Engineer: The target is ATPase P from Bacillota, possibly just one domain of it. Its site is a helix with a neighbouring strand and loop.

The target sequence is: MIKVDIPGRGKYEIENAVFDYNGTVAVNGDMSKNTQENLKKLSEFVNIYILTADTYGTVKKKCENLPVSVEVFPTHDAADYKEKIVKSLSGQSICFGNGYNDIKMFDIADLSVCIIEGEGCSGKLLSHSDIVVNSIDDAFGLVFNTDRIKATLRG

The starting minibinder, 68 residues long, is: NSEELEEAIKAIRELRNYKNFGLSKEGYKRLIRELYRIILELLRAGREEEAEEVEEIAEEFRKAEERQ

Structure prediction before any mutation:
């Protein structure tokens, strides 16, 4: 569990970290060794969910040795599926994404983080995000150093 | 499987007929989360109309949860 008390917003007890695969934990379909190590560290505190269309089963294989849950959605209505996946989780969720189809998920997330680096970020997603970071490494920096979340969002 | 999912849907439809379950807020939240797990299974099976029906039922329980 990740706990942070944000003046003006309240206390958060985050149990879930939800990542879209492409454009967040992966660039051009590949996940760096550093990202894999950080996912392992983060899993000590929260349940990790990787959301993917996974048309060829490659994401499940790349994640098979990681302490993460892979949630597969079809390529149609992806935004609705992502939203429903987050709605099915117990506890509070921090969601990471970069795409237009992350908007619905971000709107119901307890905290939402847009990641720009790698594949870019939808301009529409920015206005639905609580926090915007330049890289996946900076996204991990938020959850490993929660004073950064507090400093960014305090009223 | 399809048979287990069919039985789950029948049970969910029966639940819709009852009012004032008397659950705690957390009890309703757990029920709603399980309904969303079933909705996802229905969608993955291509059963979109049934998924929509279960989502309507989940919304009814969300409103009941708000009244607690």
């Amino acid at each position: 569990m990740i706990k942070v008390d944000i003046p003006g917003r309240g206390k958060y007890e985050i149990e879930n970290a939800v990542f879209d695969y492409n454009g967040t934990v992966a660039v051009n379909g590949d996940m760096s060794k550093n990202t894999q190590e950080n996912l392992k560290k983060l899993s000590e505190f929260v349940n990790i969910y990787i959301l993917t269309a996974d048309t060829y089963g490659t994401v499940k294989k790349k994640c098979e040795n990681l302490p993460v849950s892979v949630e597969v959605f079809p390529t149609h209505d992806a935004a609705d599926y992502k939203e429903k996946i987050v709605k099915s989780l117990s506890g509070q969720s921090i969601c990471f994404g970069n795409g237009y189809n992350d908007i619905k998920m971000f709107d119901i997330a307890d905290l939402s983080v847009c990641i720009i680096e790698g594949e870019g970020c939808s301009g529409k997603l920015l206005s639905h995000s609580d926090i915007v970071v330049n890289s996946i490494d900076d996204a991990f920096g938020l959850v490993f150093n929660t004073d950064r979340i507090k400093a960014t969002l305090r009223g | 499987n399809s048979e287990e999912l069919e039985e789950a849907i029948k049970a969910i439809r029966e639940l819709r007929n009852y009012k004032n379950f008397g659950l705690s807020k957390e009890g309703y939240k757990r029920l709603i989360r399980e309904l969303y797990r079933i909705i996802l299974e229905l969608l993955r099976a291509g059963r979109e109309e049934e998924a929509e029906e279960v989502e309507e039922i989940a919304e009814e329980f969300r409103k009941a949860e708000e009244r607690q």

How do they meet?

Analyst: All structures and binding effects here are computed rather than measured, so they may be mistaken. The binder's second helix lies against the target's helix. Binder Ile39, Leu40 and Leu43 cover a patch formed by target Tyr81, Lys84 and Ile85, while binder Arg33, Tyr36 and Arg37 extend the interface towards target Ser88 and the loop beyond. Salt bridges join binder Arg44 to target Glu71, and binder Glu55, in the third helix, to target Lys84.

Engineer: Call the best design so far the incumbent. How does Arg33Asp/Tyr36Gln/Arg37Leu/Ile39Tyr compare with the start?

Analyst: This candidate is a poorer predicted binder. The original residues, all in the second helix, rest along the target from Lys84 to Ser90. The mutations remove positive charge, take the ring from position 36 and add bulk at 39. No reliable placement emerges, so the new contacts are unknown and no single mutation can be blamed.

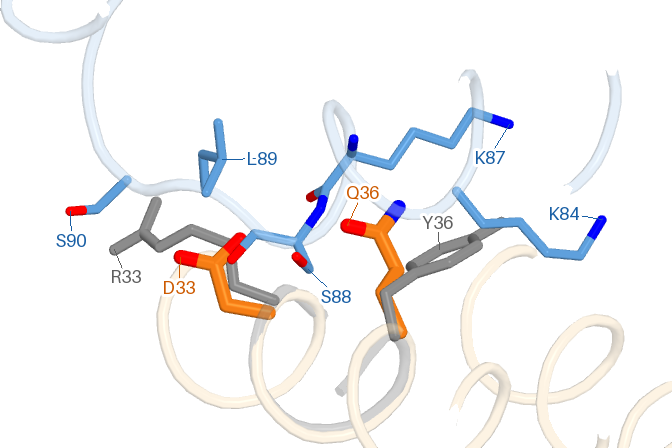
Tyr36Gln and Arg33Asp are overlaid on the earlier pose, with old side chains gray, new ones orange, and target Lys84, Lys87, Ser88, Leu89 and Ser90 blue. In every panel, a dashed line is a polar contact in that particular model; the text follows the consensus of the predictions, so the two can differ.

Engineer: What about Ile39Leu/Leu43Glu/Glu48Lys/Glu55Gly?

Analyst: It is expected to be a weaker binder, and its position on the target is uncertain. Binder Ile39, Leu43 and Glu55 all meet target Lys84 in the incumbent, whereas binder Glu48 only grazes target His76. Glutamate puts a charge where leucine covers target Tyr81, and glycine gives up a salt bridge and tends to loosen helices. Either could contribute.

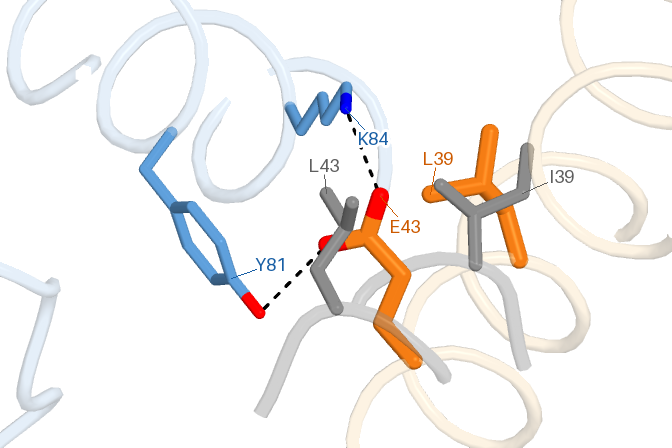
Leu43Glu and Ile39Leu appear beside target Tyr81 and Lys84.

Engineer: How does Tyr36Glu/Glu48Arg/Glu55Thr fare?

Analyst: The set is predicted to be strongly deleterious. Binder Tyr36 lies across target Lys84, Lys87 and Ser88, and glutamate, though opposite in charge to those lysines, lacks its broad ring. Threonine at 55 also cannot keep the salt bridge. Losing both may explain the result, but there is no trustworthy model of the new complex.

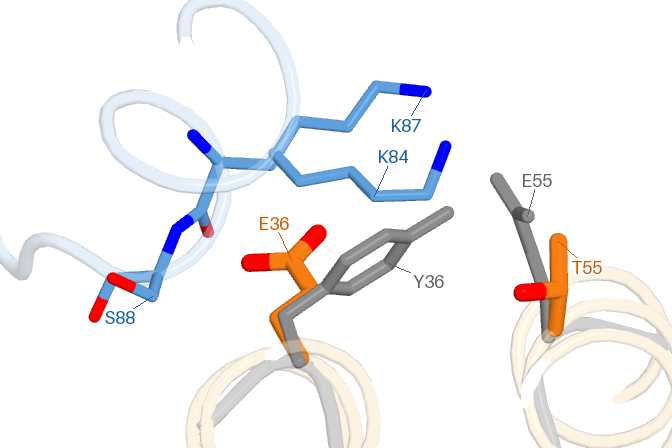
Tyr36Glu and Glu55Thr are superimposed on the earlier pose near target Lys84, Lys87 and Ser88.

Engineer: And Leu40Ile alone?

Analyst: That is predicted to be neutral, so leucine stays. It sits against target Lys84 and Ile85, and isoleucine keeps those neighbours while also reaching target Tyr81. A hydrophobic side chain of the same size apparently serves equally well.

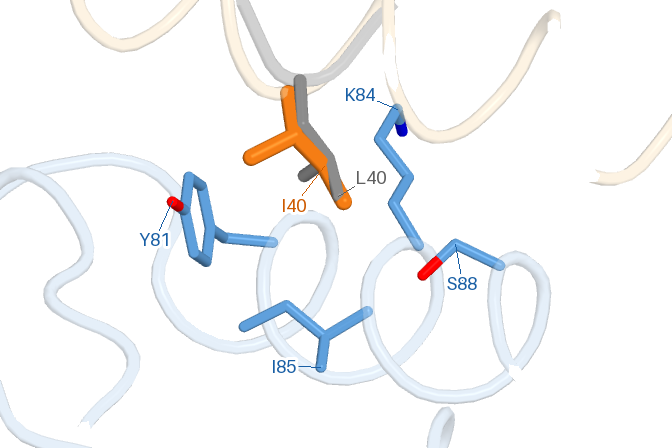
Leu40Ile is shown with target Tyr81, Lys84, Ile85 and Ser88.

Engineer: What happens with Arg37Leu/Leu40Phe/Arg44Lys?

Analyst: The result is a poorer predicted binder with no settled orientation. In the incumbent, binder Arg37 touches target Ser88, and binder Arg44 pairs with target Glu71. Lysine keeps the charge at 44 with less reach, and phenylalanine may be too bulky against target Lys84 and Ile85, but these effects cannot be separated.

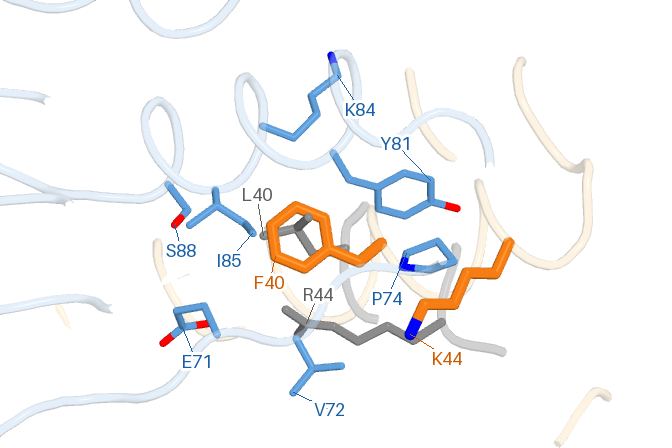
Leu40Phe and Arg44Lys appear among target residues including Glu71, Tyr81, Lys84 and Ile85.

Engineer: What does Leu40Lys do?

Analyst: This candidate is expected to be a much weaker binder, and it cannot be placed with confidence. The likely reason is that lysine brings a positive charge into leucine's nonpolar contact with target Ile85, right beside the positive target Lys84. Burying a charge without a partner is generally costly.

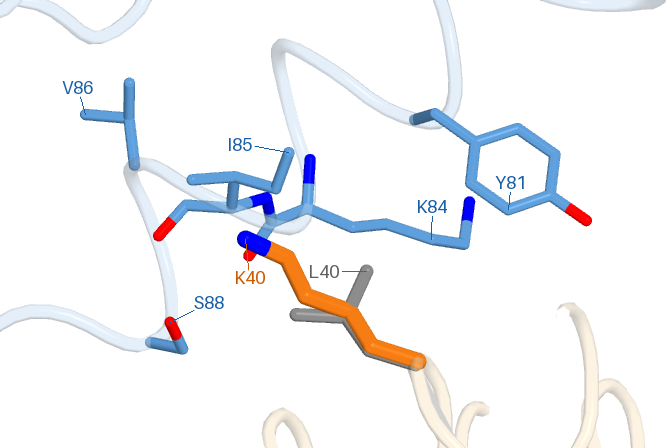
Leu40Lys is laid onto the earlier pose beside target Tyr81, Lys84, Ile85, Val86 and Ser88.

Engineer: How about Arg33Ala?

Analyst: It is a far better predicted binder and becomes the incumbent. Arginine lies against target Ser88, Leu89 and Ser90, where the helix gives way to a loop, while alanine touches just the serines. Elsewhere, binder Leu40 now reaches target Tyr81, and binder Glu59 forms a salt bridge with target Lys87, although binder Arg62 also brings a like charge near that lysine. The small side chain probably lets the whole binder settle more snugly.

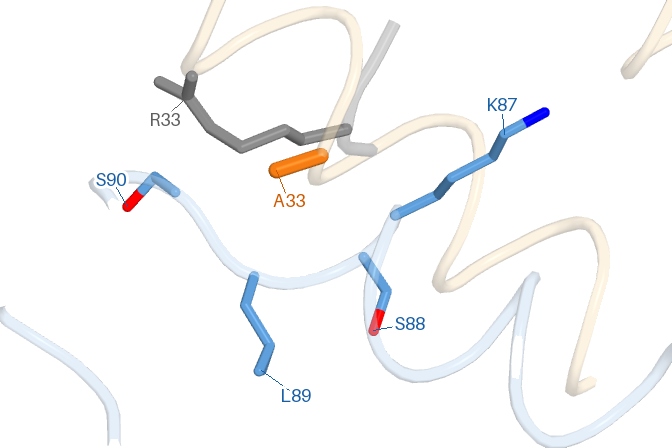
Arg33Ala is shown with target Lys87, Ser88, Leu89 and Ser90.

Engineer: With Ala33 in place, what comes of Arg30Gln/Arg37Lys/Leu40Ala/Leu43Phe?

Analyst: A much weaker binder is expected, with no dependable binding geometry. Binder Arg30 only skims target Ser90, but binder Arg37 now bonds with target Glu71 and Ser88, and both leucines cover target Tyr81 and Lys84. Shrinking one leucine and enlarging the other plausibly spoils that fit, though neither change is isolated.

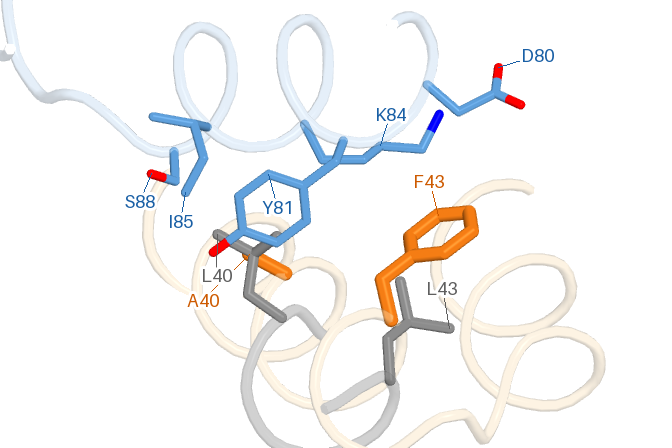
Leu43Phe and Leu40Ala appear with target Asp80, Tyr81, Lys84, Ile85 and Ser88.

Engineer: And Arg30Phe/Tyr36Thr/Arg62Gln?

Analyst: This is a far poorer predicted binder, and its contacts cannot be read reliably. Position 30 is peripheral, and glutamine at 62 removes a possible repulsion with target Lys87. Suspicion therefore falls on threonine at 36, which seems too short to span target Lys84, Lys87 and Ser88 as tyrosine does, though the other mutations may contribute.

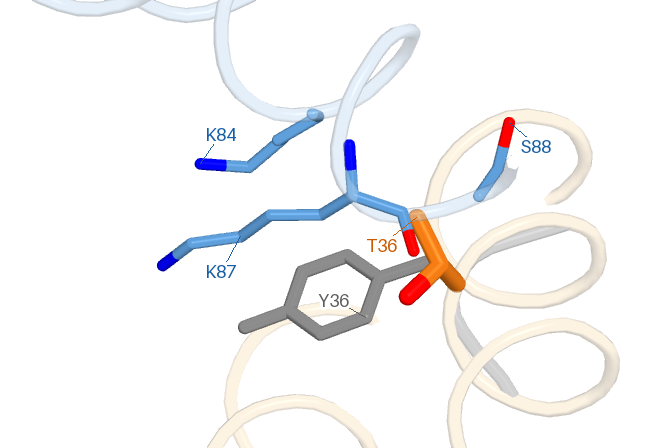
Tyr36Thr is overlaid on the earlier pose near target Lys84, Lys87 and Ser88.

Engineer: What does Arg37Lys do by itself?

Analyst: It is predicted to be neutral and is not kept. Lysine still rests on target Ser88 but loses arginine's hydrogen bond to it and the salt bridge to target Glu71. Binder Ala33 also loses touch with target Ser90. Those polar bonds seem to add little, perhaps because water competes for them.

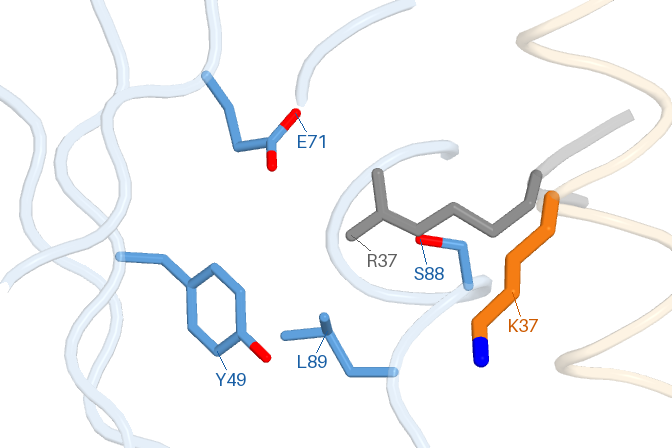
Arg37Lys is shown with target Tyr49, Glu71, Ser88 and Leu89.

Engineer: What about Glu6Asp/Ile32Val/Arg37Lys?

Analyst: Together they are predicted to be beneficial, and all are carried forward. Position 6, in the binder's first helix, has no lasting target contact, and position 32 brushes target Lys87 with either side chain. Binder Lys37 again keeps only the packing against target Ser88. Since Arg37Lys alone is neutral, the other mutations or the combination presumably matter, but the contacts do not show how.

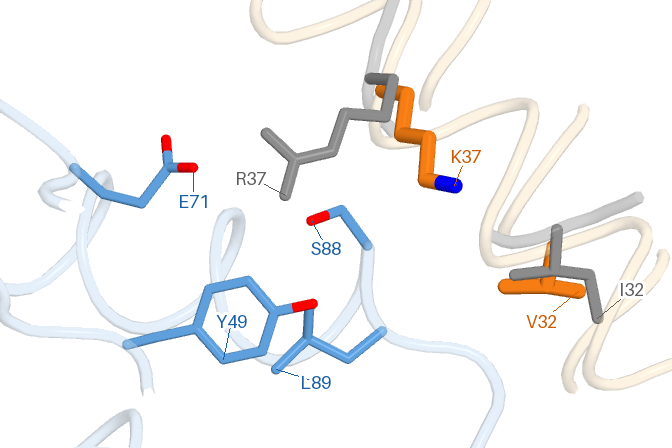
Arg37Lys and Ile32Val appear with target Tyr49, Glu71, Ser88 and Leu89.

Engineer: How does Tyr36Ala compare with that incumbent?

Analyst: It is expected to be a much weaker binder, with no convincing placement. Tyrosine covers target Lys84, Lys87 and Ser88 and here also hydrogen-bonds to Lys87. Alanine offers only a methyl group. This mutation isolates the tyrosine's importance, which probably comes from a ring suited to the lysines' hydrocarbon stems and a hydroxyl suited to polar surroundings.

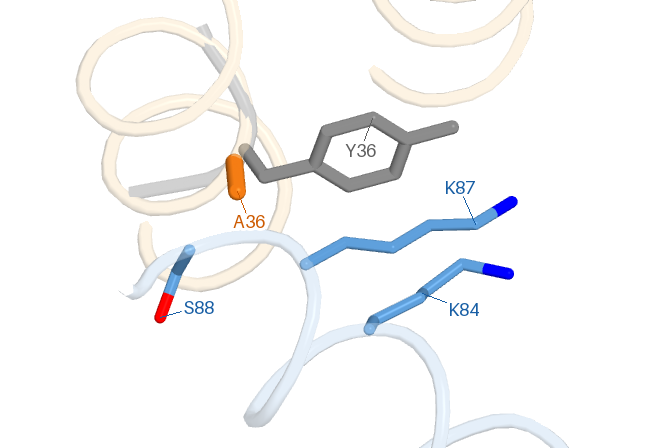
Tyr36Ala is superimposed on the earlier pose beside target Lys84, Lys87 and Ser88.

Engineer: What is the outcome for Leu43Asn/Arg44Gln/Arg62Phe?

Analyst: The candidate is a poorer predicted binder. Asparagine at 43 keeps target Tyr81 but loses Lys84, and glutamine at 44 drops the salt bridge to target Glu71. Phenylalanine at 62 removes the like charge near target Lys87 without making a stable contact. Binder Lys29 gains a hydrogen bond to the backbone of target Gly91 and a salt bridge to target Asp110, apparently too little to compensate.

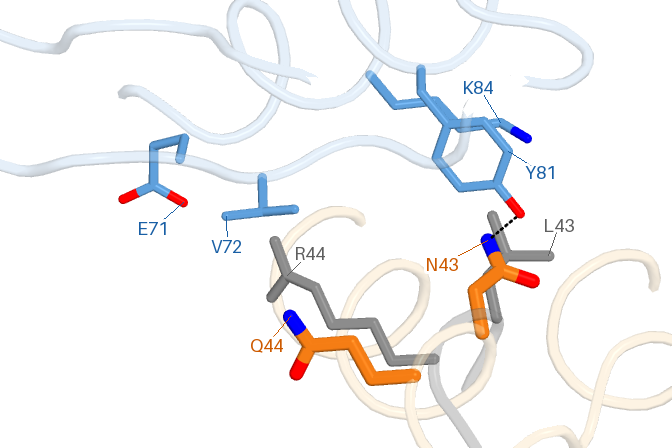
Leu43Asn and Arg44Gln are shown with target Glu71, Val72, Tyr81 and Lys84.

Engineer: And Lys19Pro/Leu31Ile/Leu35Phe/Ile39Val?

Analyst: These are predicted to be neutral overall, so the incumbent stands. Binder position 19, in a loop, and positions 31 and 35, in the second helix, do not consistently touch the target before or after. Valine at 39 is smaller than isoleucine but preserves the contact with target Lys84.

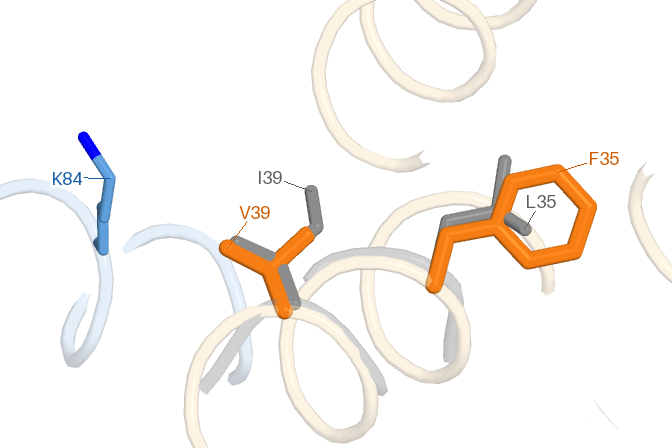
Ile39Val and Leu35Phe appear with target Lys84.

Engineer: What does Lys37Ser do?

Analyst: It is predicted to be deleterious. Lysine lies against target Ser88, whereas serine hardly reaches it. Since arginine and lysine perform alike here, a long side chain, possibly helped by positive charge, seems to be what counts.

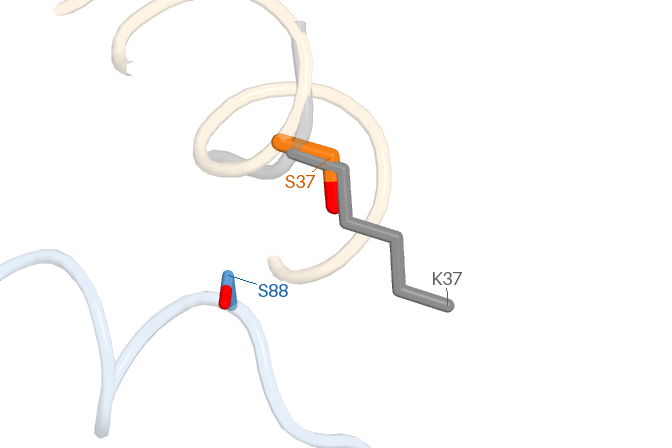
Lys37Ser is shown beside target Ser88.

Engineer: How does Glu4Ala/Phe21Ala/Gly27Glu/Ile39Val fare?

Analyst: This candidate is expected to be a stronger binder and takes over as incumbent. Position 39 still meets target Lys84, and the others make no persistent contact before or after, so the interface does not explain the gain. Alanine at 4 and glutamate at 27 both suit helices, and alanine at 21 removes a bulky loop residue. An effect on the binder's own fold is possible, with no single mutation earning the credit.

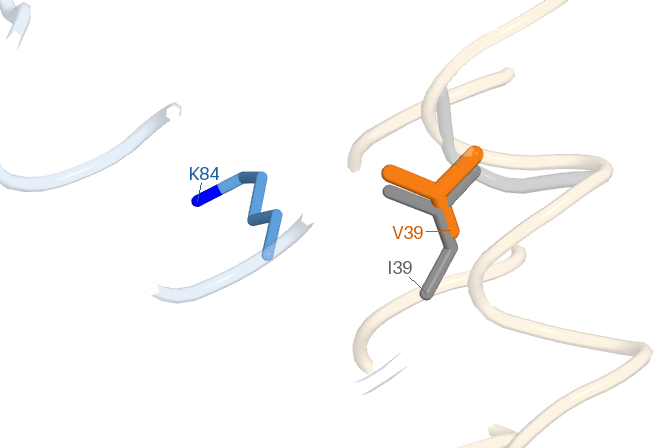
Ile39Val is shown beside target Lys84.

Engineer: What about Glu26Arg?

Analyst: The charge reversal is predicted to be neutral and is not adopted. Although position 26 belongs to the binder's second helix, neither side chain steadily engages the target.

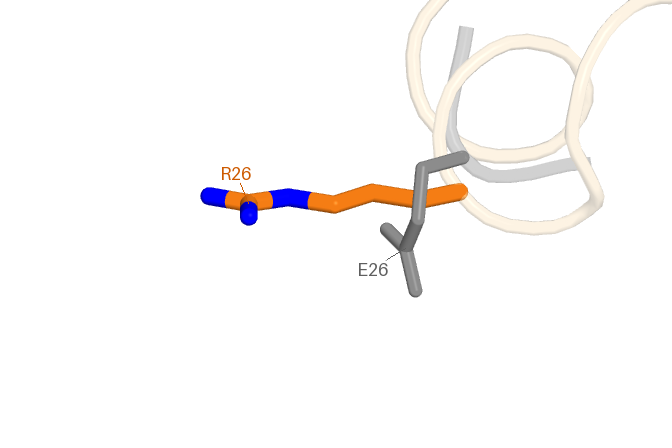
Glu26Arg is shown with no target residue close enough to draw.

Engineer: And Asn1Ser?

Analyst: It is neither a better nor a poorer predicted binder, so asparagine remains. Both are small polar residues, and at the binder's amino terminus neither holds a target contact.

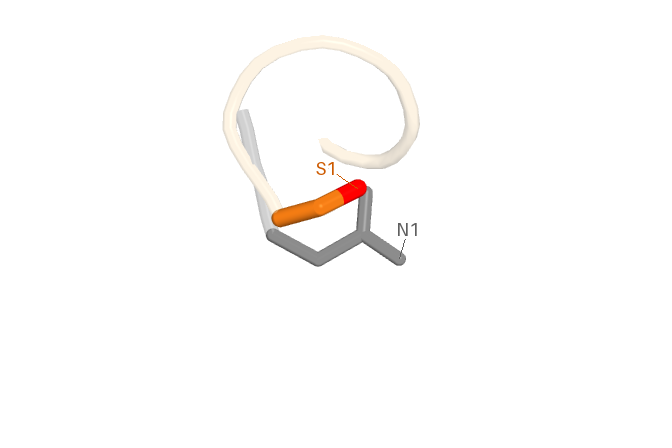
Asn1Ser appears with no target residue near enough to include.

Engineer: Which design comes out best overall?

Analyst: The one carrying Glu4Ala/Glu6Asp/Phe21Ala/Gly27Glu/Ile32Val/Arg33Ala/Arg37Lys/Ile39Val. It is a far better predicted binder than the start, and its interface is modelled with confidence.

Its sequence is: NSEALDEAIKAIRELRNYKNAGLSKEEYKRLVAELYKIVLELLRAGREEEAEEVEEIAEEFRKAEERQ

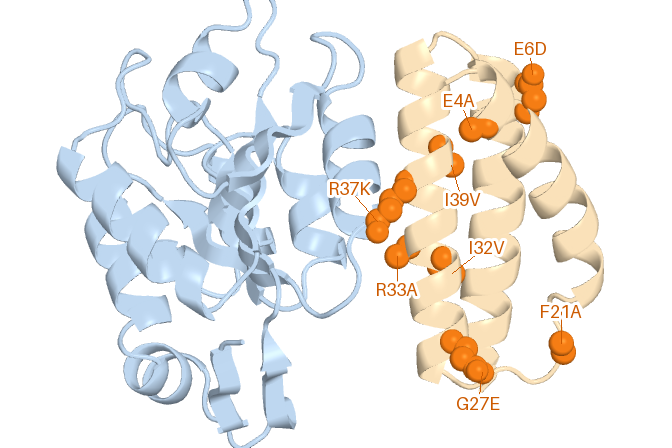
The final complex is shown with the target pale blue, the binder pale orange, and side chains that differ from the start as orange spheres.

Engineer: So what does this target want from a binder?

Analyst: The predictions favor a helix laid along the target from Tyr81 to Ser88. Binder Tyr36 spans target Lys84, Lys87 and Ser88, and binder position 40 suits a medium hydrophobic side chain, leucine or isoleucine, against target Lys84 and Ile85. Leucine at 43 and valine or isoleucine at 39 complete that surface, though the evidence there comes from combined mutations. Near target Ser88, binder position 33 favors small alanine over arginine, while 37 favors long lysine or arginine.

Around this core, the best design pairs binder Arg44, Glu55 and Glu59 with target Glu71, Lys84 and Lys87 respectively, although none of these bridges is examined alone. The predictions argue against removing the tyrosine at 36, putting lysine at 40 or shortening 37 to serine, and, less directly, against making 43 polar or giving up the charges at 44 and 55.